Substitutions in an antibody Fv against a gammaproteobacterial histidine kinase

The target was a histidine kinase from Gammaproteobacteria, possibly a single domain of it: MSEHQHIDHDALAELRDVMEDEFVILVNTFLQDADDRLEQLRAGAASEDAEEVRKMAHSFKGSCINIGAPELAERCRTAEQRGRYGDLSDIHDCISAIEAELGAVRQELAHFRDG

The starting Fv, numbered sequentially along each chain, was: VH: DVQLQESGPSLVKPSQTLSLTCSVTGDSVTSRAWSWIRKFPGNRLEYMGYVLRDGRTSYNPSLKSRISITRDTSKNQYYLDLNSVTTEDTATYYCANFLHDYWGQGTLVTVSA VL: DIVLTQSPATLSVTPGNSVSLSCRASQSWSSIMHWYQQKSHESPRLLIKYTSKLLSGIPSRFSGSGSGTDFTLSINSVETEDFGMYFCQQTTGFLMTFGGGTKLEIK

A model of the two together, with the target as the first chain:
């Protein structure tokens, strides 16, 4: 399949080294936060609240950059842009793309957490 | 039972290099990431940087080019060098591990002519 | 980058009463916040990691909570030994940021 960088392997390896036993907590916290933010994005989209979509997508993007998930961050930036310009016509497609990439990120983070 | 102790001069003149040593006991200096943190008059804390287990370093951007953190595995010590100091570098300097579970007792360094 | 704003700067309390100390992050990048206590002439002491995880040896009257941009350190029934400075801290990547601190003092 096409090669796609879901996570920054070098950054995560360094983070795992310095966090010692606490790396598991860091990964689990990110994944729980991500699930919560995805639900908030869905709620904002359902209520057609462009500012709420913008705020949640912006926050989610920052979290993704922090953990080293560049493609997920980019998909969050797309949703943020839709909220910023008040054009939610394709927002459910944006959210579906975020959800799909979060699934791939979850699998790769689980490998780093467990191995 | 990890213990950290800072040592070095308590007075440094402006434009000189501030050099401090952290002595580590109860653990190897290569077994953890180690950091330097300072507290200014007025109680503001500033993270300065750290050295990783493999010897790589990361520094606070505000200290960029002025800071160097190194270590000596044979003495079980790591070091802070801060170049071109000014009176605004007057602070209590602490060594600590990256996770901040262990701290040295701190050493006050005054930068004054 | 993240700025951490602690409020109030000084909190006066009578021992036995409960207090909450606030730390607000400028951006909602993480639900993770760490809390430190520093008494006069002592090194900082880590109290709480990961927003709500109390370190071993820290009295159970301390607790932490929060998410998004708003985080709280709570002290139930303040004791005289609790007076001092309290700092919040967040790590973004490898950059560590401390709040400006709250001084807890006797009323």
């Amino acid at each position: 399949m096409s090669e796609h960088q879901h996570i920054d392997h070098d950054a995560l390896a360094e983070l795992r080294d310095v966090m010692e036993d606490e790396f598991v907590i860091l990964v689990n916290t990110f994944l729980q936060d991500a699930d919560d933010r995805l639900e908030q994005l869905r709620a904002g989209a359902a209520s057609e609240d462009a500012e709420e979509v913008r705020k949640m997508a912006h926050s989610f993007k920052g979290s993704c950059i922090n953990i080293g998930a560049p493609e997920l961050a980019e998909r969050c930036r797309t949703a943020e842009q839709r909220g910023r310009y008040g054009d939610l016509s394709d927002i459910h497609d944006c959210i579906s793309a975020i959800e799909a990439e979060l699934g791939a990120v979850r699998q790769e983070l689980a490998h780093f957490r467990d191995g | 039972d990890v213990q950290l102790q800072e040592s070095g001069p308590s007075l440094v003149k402006p434009s000189q290099t501030l050099s401090l040593t952290c002595s580590v006991t109860g653990d190897s200096v290569t077994s953890r990431a180690w950091s330097w943190i300072r507290k200014f008059p007025g109680n503001r804390l500033e993270y300065m940087g750290y050295v990783l287990r493999d010897g790589r370093t990361s520094y606070n951007p505000s200290l960029k080019s002025r800071i160097s953190i190194t270590r000596d595995t044979s003495k079980n010590q790591y070091y802070l060098d801060l170049n071109s100091v000014t009176t605004e570098d007057t602070a209590t300097y602490y060594c600590a591990n990256f996770l901040h579970d262990y701290w040295g007792q701190g050493t006050l360094v005054t930068v004054s002519a | 980058d993240i700025v951490l704003t602690q409020s109030p700067a000084t909190l006066s309390v009578t021992p036995g009463n409960s207090v909450s100390l606030s730390c607000r992050a400028s951006q909602s990048w993480s639900s993770i916040m760490h809390w430190y206590q520093q008494k006069s002439h002592e090194s900082p002491r880590l109290l709480i990691k990961y927003t709500s995880k109390l370190l071993s040896g820290i009295p159970s009257r301390f607790s932490g909570s929060g998410s998004g941009t708003d985080f709280t350190l709570s002290i139930n029934s303040v004791e005289t030994e609790d007076f001092g400075m309290y700092f919040c801290q967040q790590t973004t990547g490898f950059l560590m940021t401390f709040g400006g601190g709250t001084k807890l003092e006797i009323k």

All structures and binding changes described here were computed predictions, and none was measured.

The first design carried VL Y50E and was predicted to bind more weakly than the starting Fv, which remained the template. In CDR-L2, Tyr50 had lain against the target's Met19, Glu22 and Ile25 and formed a hydrogen bond with Glu22. The variant could not be placed on the target with confidence. Glutamate probably suffered both from lacking the ring and from bringing a negative charge close to Glu22.

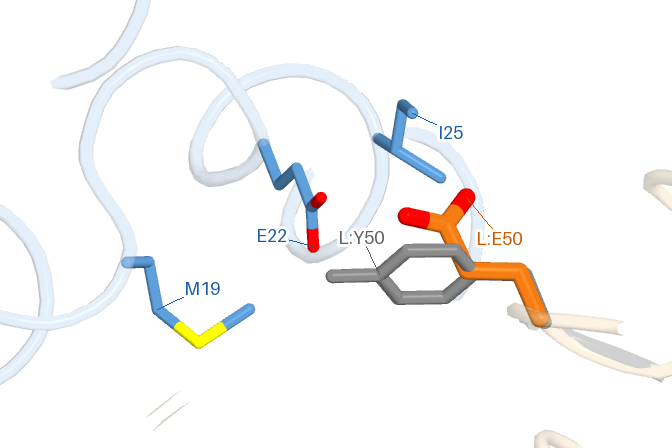
VL Y50E overlaid on the earlier pose near target Met19, Glu22 and Ile25, with the old side chain gray, the new one orange and target residues blue. In every panel, a dashed line is a polar contact in that particular model; the text counts only contacts that most of the models share.

With VH L99E, the binder was expected to bind the target far less readily, and the template was unchanged. Leu99, in CDR-H3, had nestled against the target's Met19, Glu20 and Glu22. No reliable complex emerged for the variant, but a carboxylate here would plausibly be repelled by the neighbouring glutamates and make a poor partner for methionine.

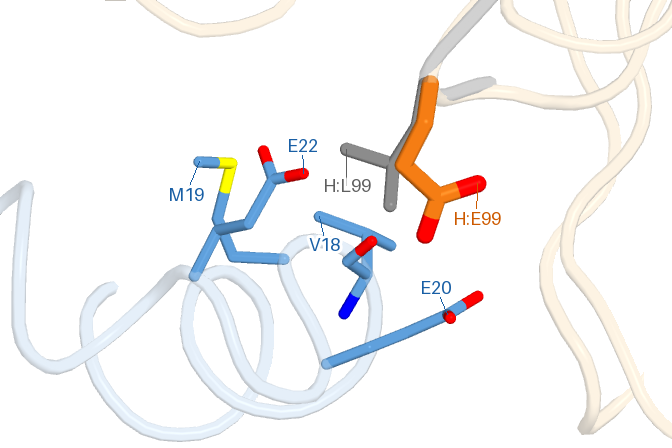
VH L99E overlaid on the earlier pose, with target Val18, Met19, Glu20 and Glu22.

The VL K53R variant was predicted to be better able to bind, and it became the template. Lys53 in CDR-L2 had rested on the target's Ile25, whereas arginine only grazed it. The substitution kept the positive charge and added no evident interaction, so the contacts did not account for the gain.

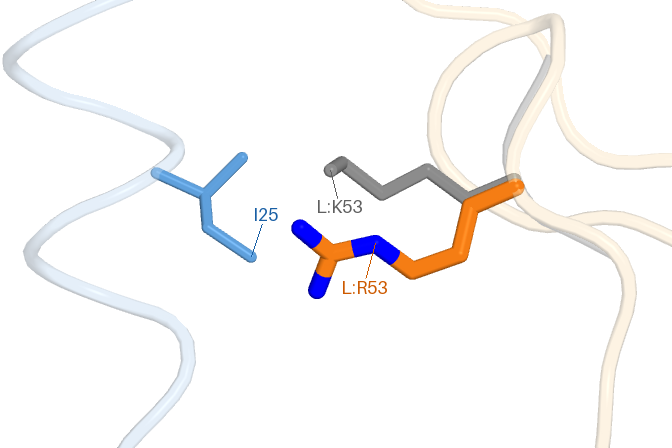
VL K53R beside target Ile25.

Given VH L52H, the binder was predicted to bind better, and this design took over as the template. Leu52 in CDR-H2 had leaned on the target's Glu14. Histidine lay against Asp17 and Val18 instead, while VH Arg56 came to rest on Glu14. A flat, polar ring may have suited this mix of acidic and nonpolar helix surface better than leucine did.

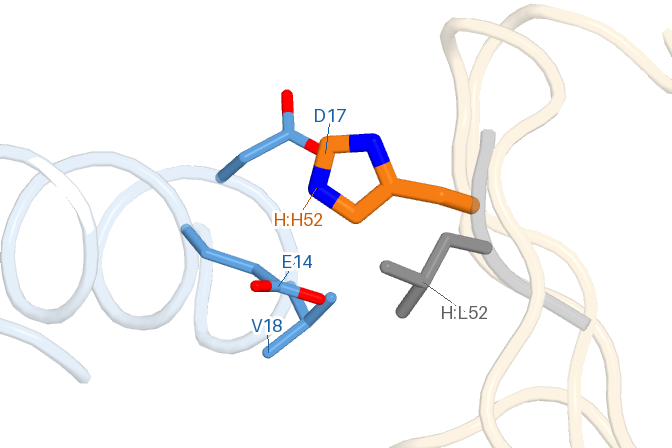
VH L52H with target Glu14, Asp17 and Val18.

The next design combined VH R56F, VH L99I and VL S28H, and its predicted binding was far weaker than the template's. None was kept. In the template, VH Arg56 formed a salt bridge with the target's Glu14, VH Leu99 covered Met19, Glu20 and Glu22, and the backbone of VL Ser28 hydrogen-bonded to Arg37. The variant had no dependable pose. Phenylalanine could not have maintained the salt bridge, but the loss could not be assigned to any one substitution.

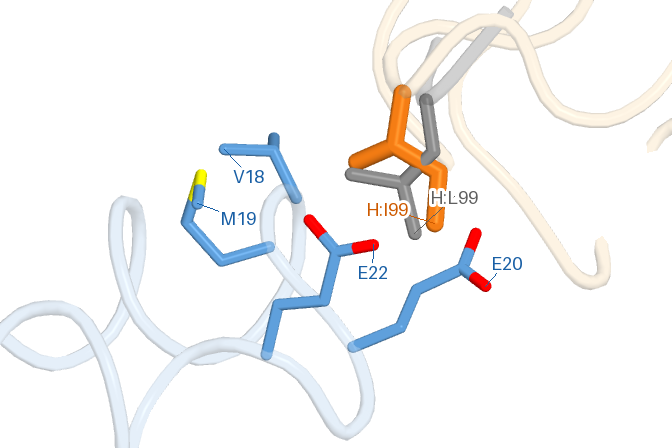
VH L99I with target Val18, Met19, Glu20 and Glu22.

Carrying VL Y50F, the binder was expected to bind as before, and the template retained tyrosine. Phenylalanine gave up the hydrogen bond to the target's Glu22 but still lay against Glu22 and Ile25. Together with the earlier glutamate result, this suggested that the ring mattered here and the hydroxyl was dispensable.

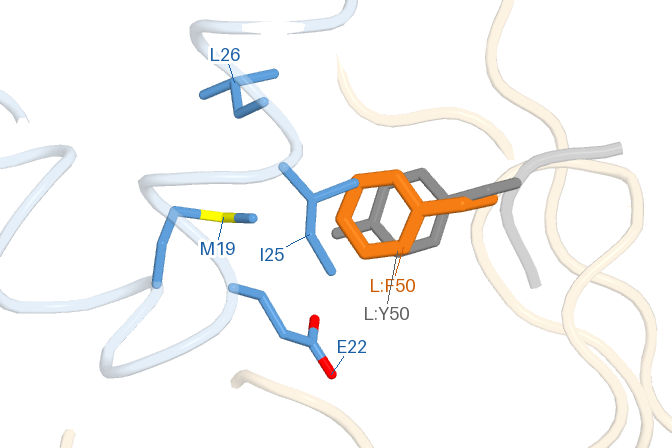
VL Y50F with target Met19, Glu22, Ile25 and Leu26.

The VL S31R variant was predicted to be about as able to bind as the template and was not adopted. Ser31 in CDR-L1 had hydrogen-bonded to the target's Asp33 through both backbone and side chain. Arginine replaced those bonds with packing and a salt bridge to Asp33, but also brought its charge near the target's Arg37. Elsewhere, VH Arg53 gained a backbone hydrogen bond to Asp17. The new attractions may simply have been offset by the lost bonds and the repulsion.

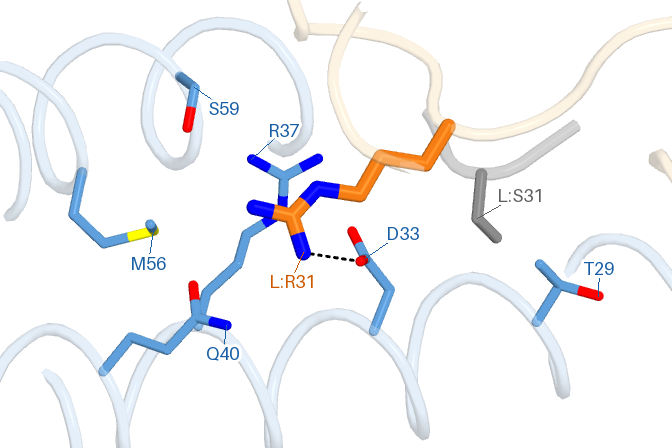
VL S31R with nearby target residues including Thr29, Asp33 and Arg37.

With VL W29Y, the binder was expected to bind better, and the substitution joined the template. Trp29 in CDR-L1 had sat over the target's Gly62, with its backbone hydrogen-bonded to Arg37. Tyrosine kept both interactions and also lay against Ser59, although VL Gly93 lost its backbone hydrogen bond to Asn66. Glycine leaves a shallow patch on a helix where a ring can lie, and the smaller ring perhaps fitted it more closely.

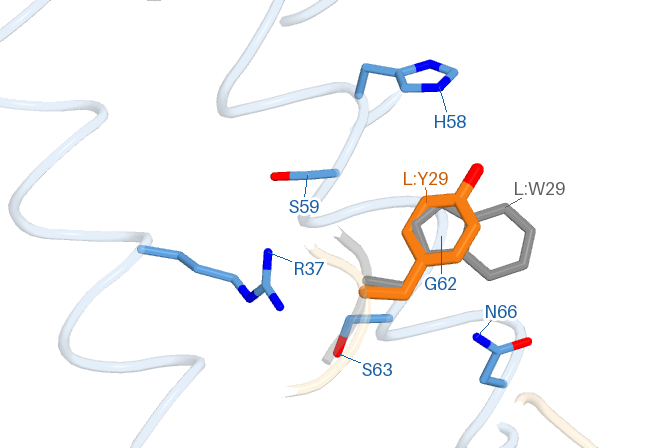
VL W29Y with target residues including Arg37, Ser59, Gly62 and Asn66.

Set against the template, VL F94I was equivalent in predicted binding and was not carried forward. Phe94 in CDR-L3 had contacted the target's Glu14 and Leu15, while isoleucine held on to Glu14 alone. The position appeared to tolerate a smaller nonpolar side chain, with no need for an aromatic ring.

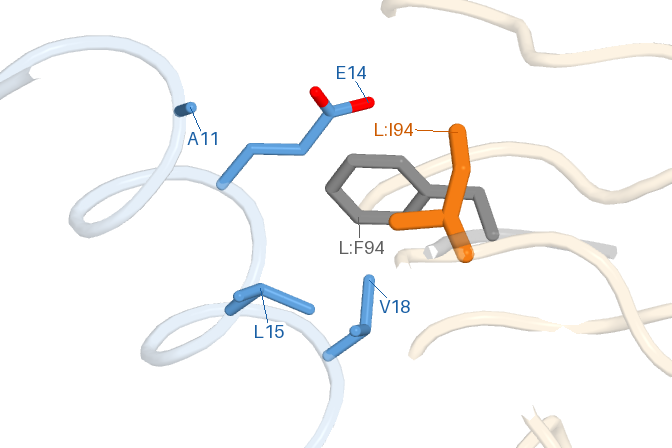
VL F94I with target Ala11, Glu14, Leu15 and Val18.

Bearing VH L99V, the binder was expected to bind less readily, so leucine stayed. Valine still touched the target's Met19 and Glu22 but no longer reached Glu20. VL Phe94 picked up a contact with Val18, evidently without making up the difference. Valine is shorter than leucine and branches nearer the backbone, so it probably filled the site less well.

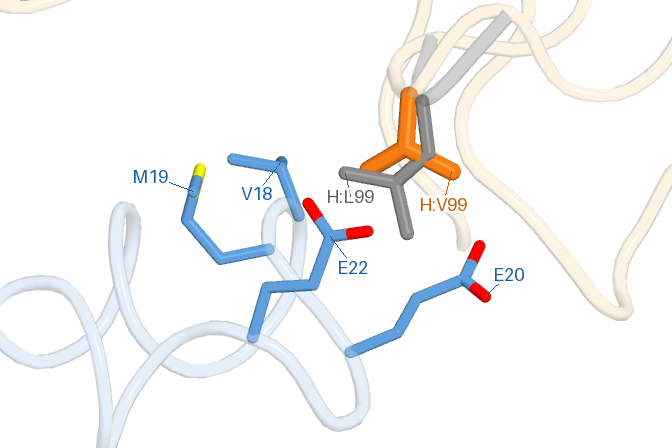
VH L99V with target Val18, Met19, Glu20 and Glu22.

The variant combining VH R32Y, F98V and L99F was predicted to be far less able to bind and was set aside. In the template, Arg32 of CDR-H1 formed a salt bridge with Glu20 in a target loop, Phe98 rested on Val18, and Leu99 spanned Met19, Glu20 and Glu22. No trustworthy pose was obtained. The design removed a charge and reshaped adjacent nonpolar side chains at once, so their separate effects were unknown.

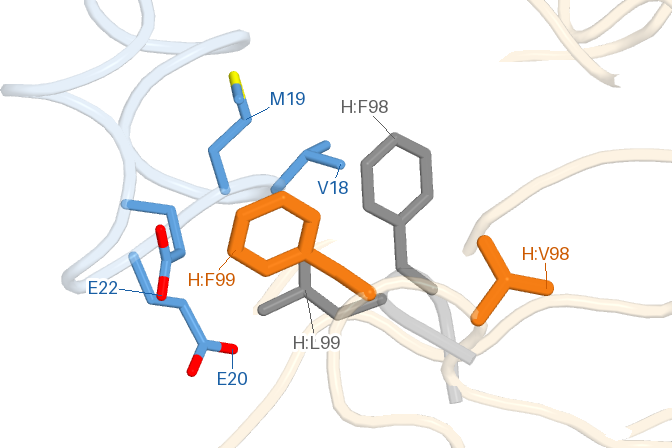
VH L99F and F98V with target Val18, Met19, Glu20 and Glu22.

Given VH L99I alone, the binder was predicted to bind worse, and the template again stood. Isoleucine retained the target's Met19 but lost Glu20 and Glu22. Since it has the same size as leucine and is similarly nonpolar, the result pointed to shape: like valine, it branches at the beta carbon. This substitution could have contributed to the larger loss seen when it accompanied VH R56F and VL S28H.

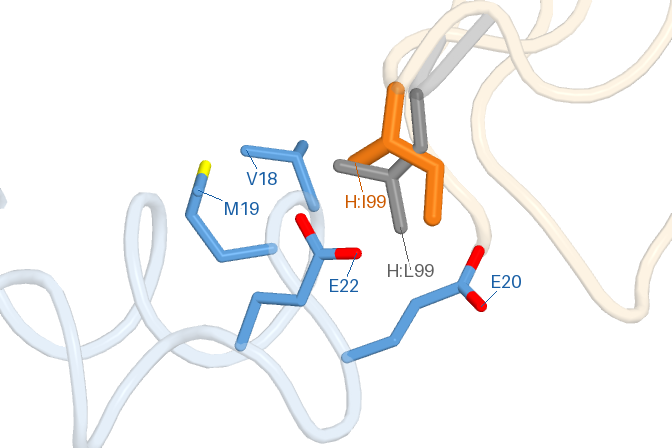
VH L99I with target Val18, Met19, Glu20 and Glu22.

A design with VH Y50D, VL K49N and VL F94L was stronger than the template in predicted binding, and all three were carried forward. VH Tyr50 in CDR-H2 had hydrogen-bonded to the target's Glu14 and touched Val18, whereas aspartate made no consistent contact. In the VL framework, Lys49 had formed a salt bridge with Glu22, which asparagine only brushed. VL Leu94 lay on Leu15 and Val18, where phenylalanine had lain on Glu14 and Leu15.

The surroundings shifted too. VH His52 gained a hydrogen bond to Glu14, VH Arg56 gained a salt bridge with Asp10, and VH Asp101 no longer sat close to the like charge of Glu22, although VH Asp54 approached that of Glu14. The gain may have come from this resettling of the interface, and no single substitution could be credited.

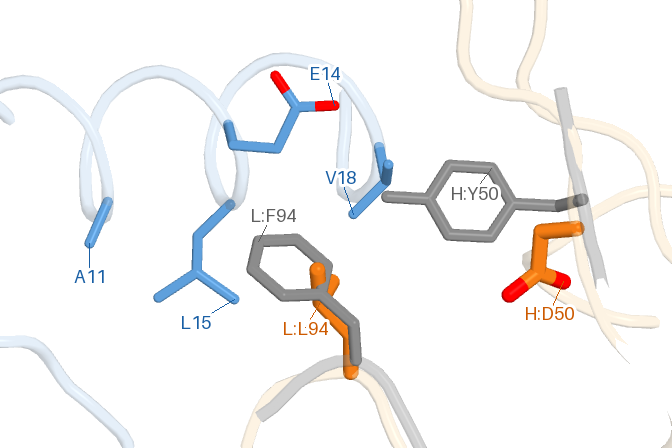
VL F94L and VH Y50D with target Ala11, Glu14, Leu15 and Val18.

With VL G93K, the binder was expected to bind far less readily, and glycine was retained. Gly93 in CDR-L3 had made only glancing contact with the target's Leu15 and Asn66, and the variant could not be positioned reliably. Lysine may have lacked room, or the loop may have needed a backbone conformation that glycine adopts most easily.

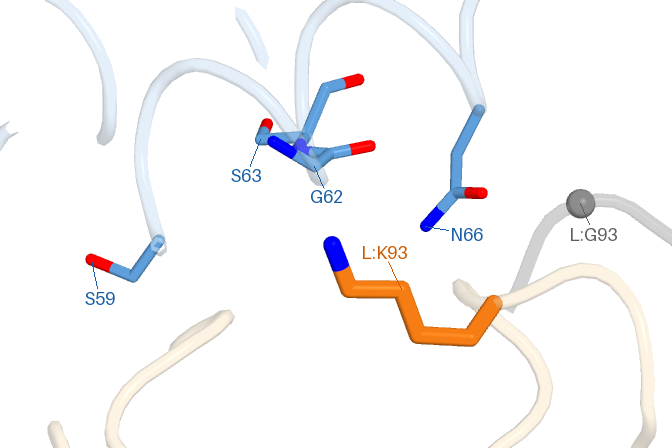
VL G93K overlaid on the earlier pose, with target Ser59, Gly62, Ser63 and Asn66.

The VH S31A variant was predicted to be just as able to bind, and the template kept serine. At this CDR-H1 position, serine and alanine alike only skimmed the target's Glu20, so the hydroxyl seemed to contribute little.

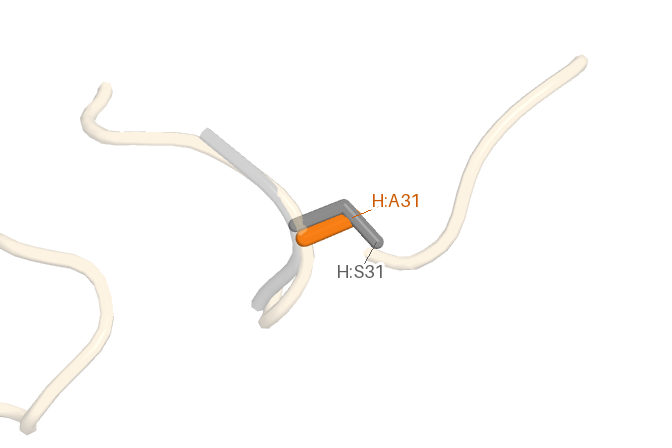
VH S31A, with no target residue close enough to be drawn.

Given VL I32D, the binder was expected to bind far worse, and the substitution was dropped. Ile32 in CDR-L1 had pressed against the target's Thr29, and the variant yielded no credible pose. Aspartate would have replaced that nonpolar contact with a charge that is costly to bury, one helical turn from the target's Asp33.

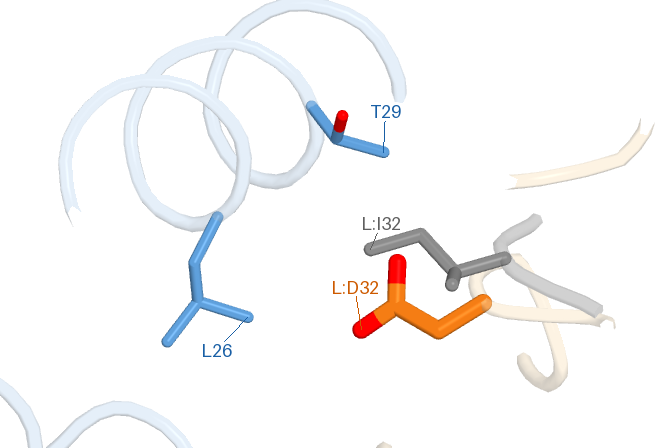
VL I32D overlaid on the earlier pose, with target Leu26 and Thr29.

The best design overall carried VH Y50D and L52H with VL W29Y, K49N, K53R and F94L. It was predicted to bind far better than the starting Fv, with a confidently modelled interface.

Its sequence was: VH: DVQLQESGPSLVKPSQTLSLTCSVTGDSVTSRAWSWIRKFPGNRLEYMGDVHRDGRTSYNPSLKSRISITRDTSKNQYYLDLNSVTTEDTATYYCANFLHDYWGQGTLVTVSA VL: DIVLTQSPATLSVTPGNSVSLSCRASQSYSSIMHWYQQKSHESPRLLINYTSRLLSGIPSRFSGSGSGTDFTLSINSVETEDFGMYFCQQTTGLLMTFGGGTKLEIK

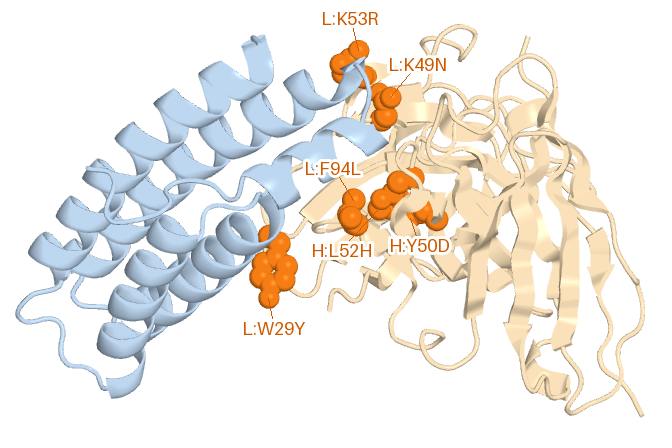
The whole final complex, with the target pale blue, the binder pale orange and side chains that differ from the start shown as orange spheres.

Overall, the predictions favored a binder that covered the target's nonpolar Leu15, Val18, Met19 and Ile25 while pairing with the acidic residues around them. Leucine at VH 99 outperformed every replacement tried alone, and VH Ala33, VH Phe98 and VL Leu94 provided nonpolar cover for Val18. The models also favored an aromatic ring at VL 50 against Glu22 and Ile25, isoleucine at VL 32 on Thr29, tyrosine at VL 29 over Ser59 and Gly62, and glycine at VL 93. Histidine at VH 52 and, for unclear reasons, arginine at VL 53 were preferred to the starting residues. VH Arg32, Arg53 and Arg56 met Glu20, Asp17 and the Asp10 and Glu14 pair, respectively, although none was tested alone.

The predictions argued against acidic side chains at VH 99, VL 50 and VL 32, beta-branched ones at VH 99, and lysine at VL 93. They left some freedom at VH 31, VL 31 and VL 94, and suggested that an added salt bridge need not improve predicted binding when it displaces hydrogen bonds and sits beside a like charge.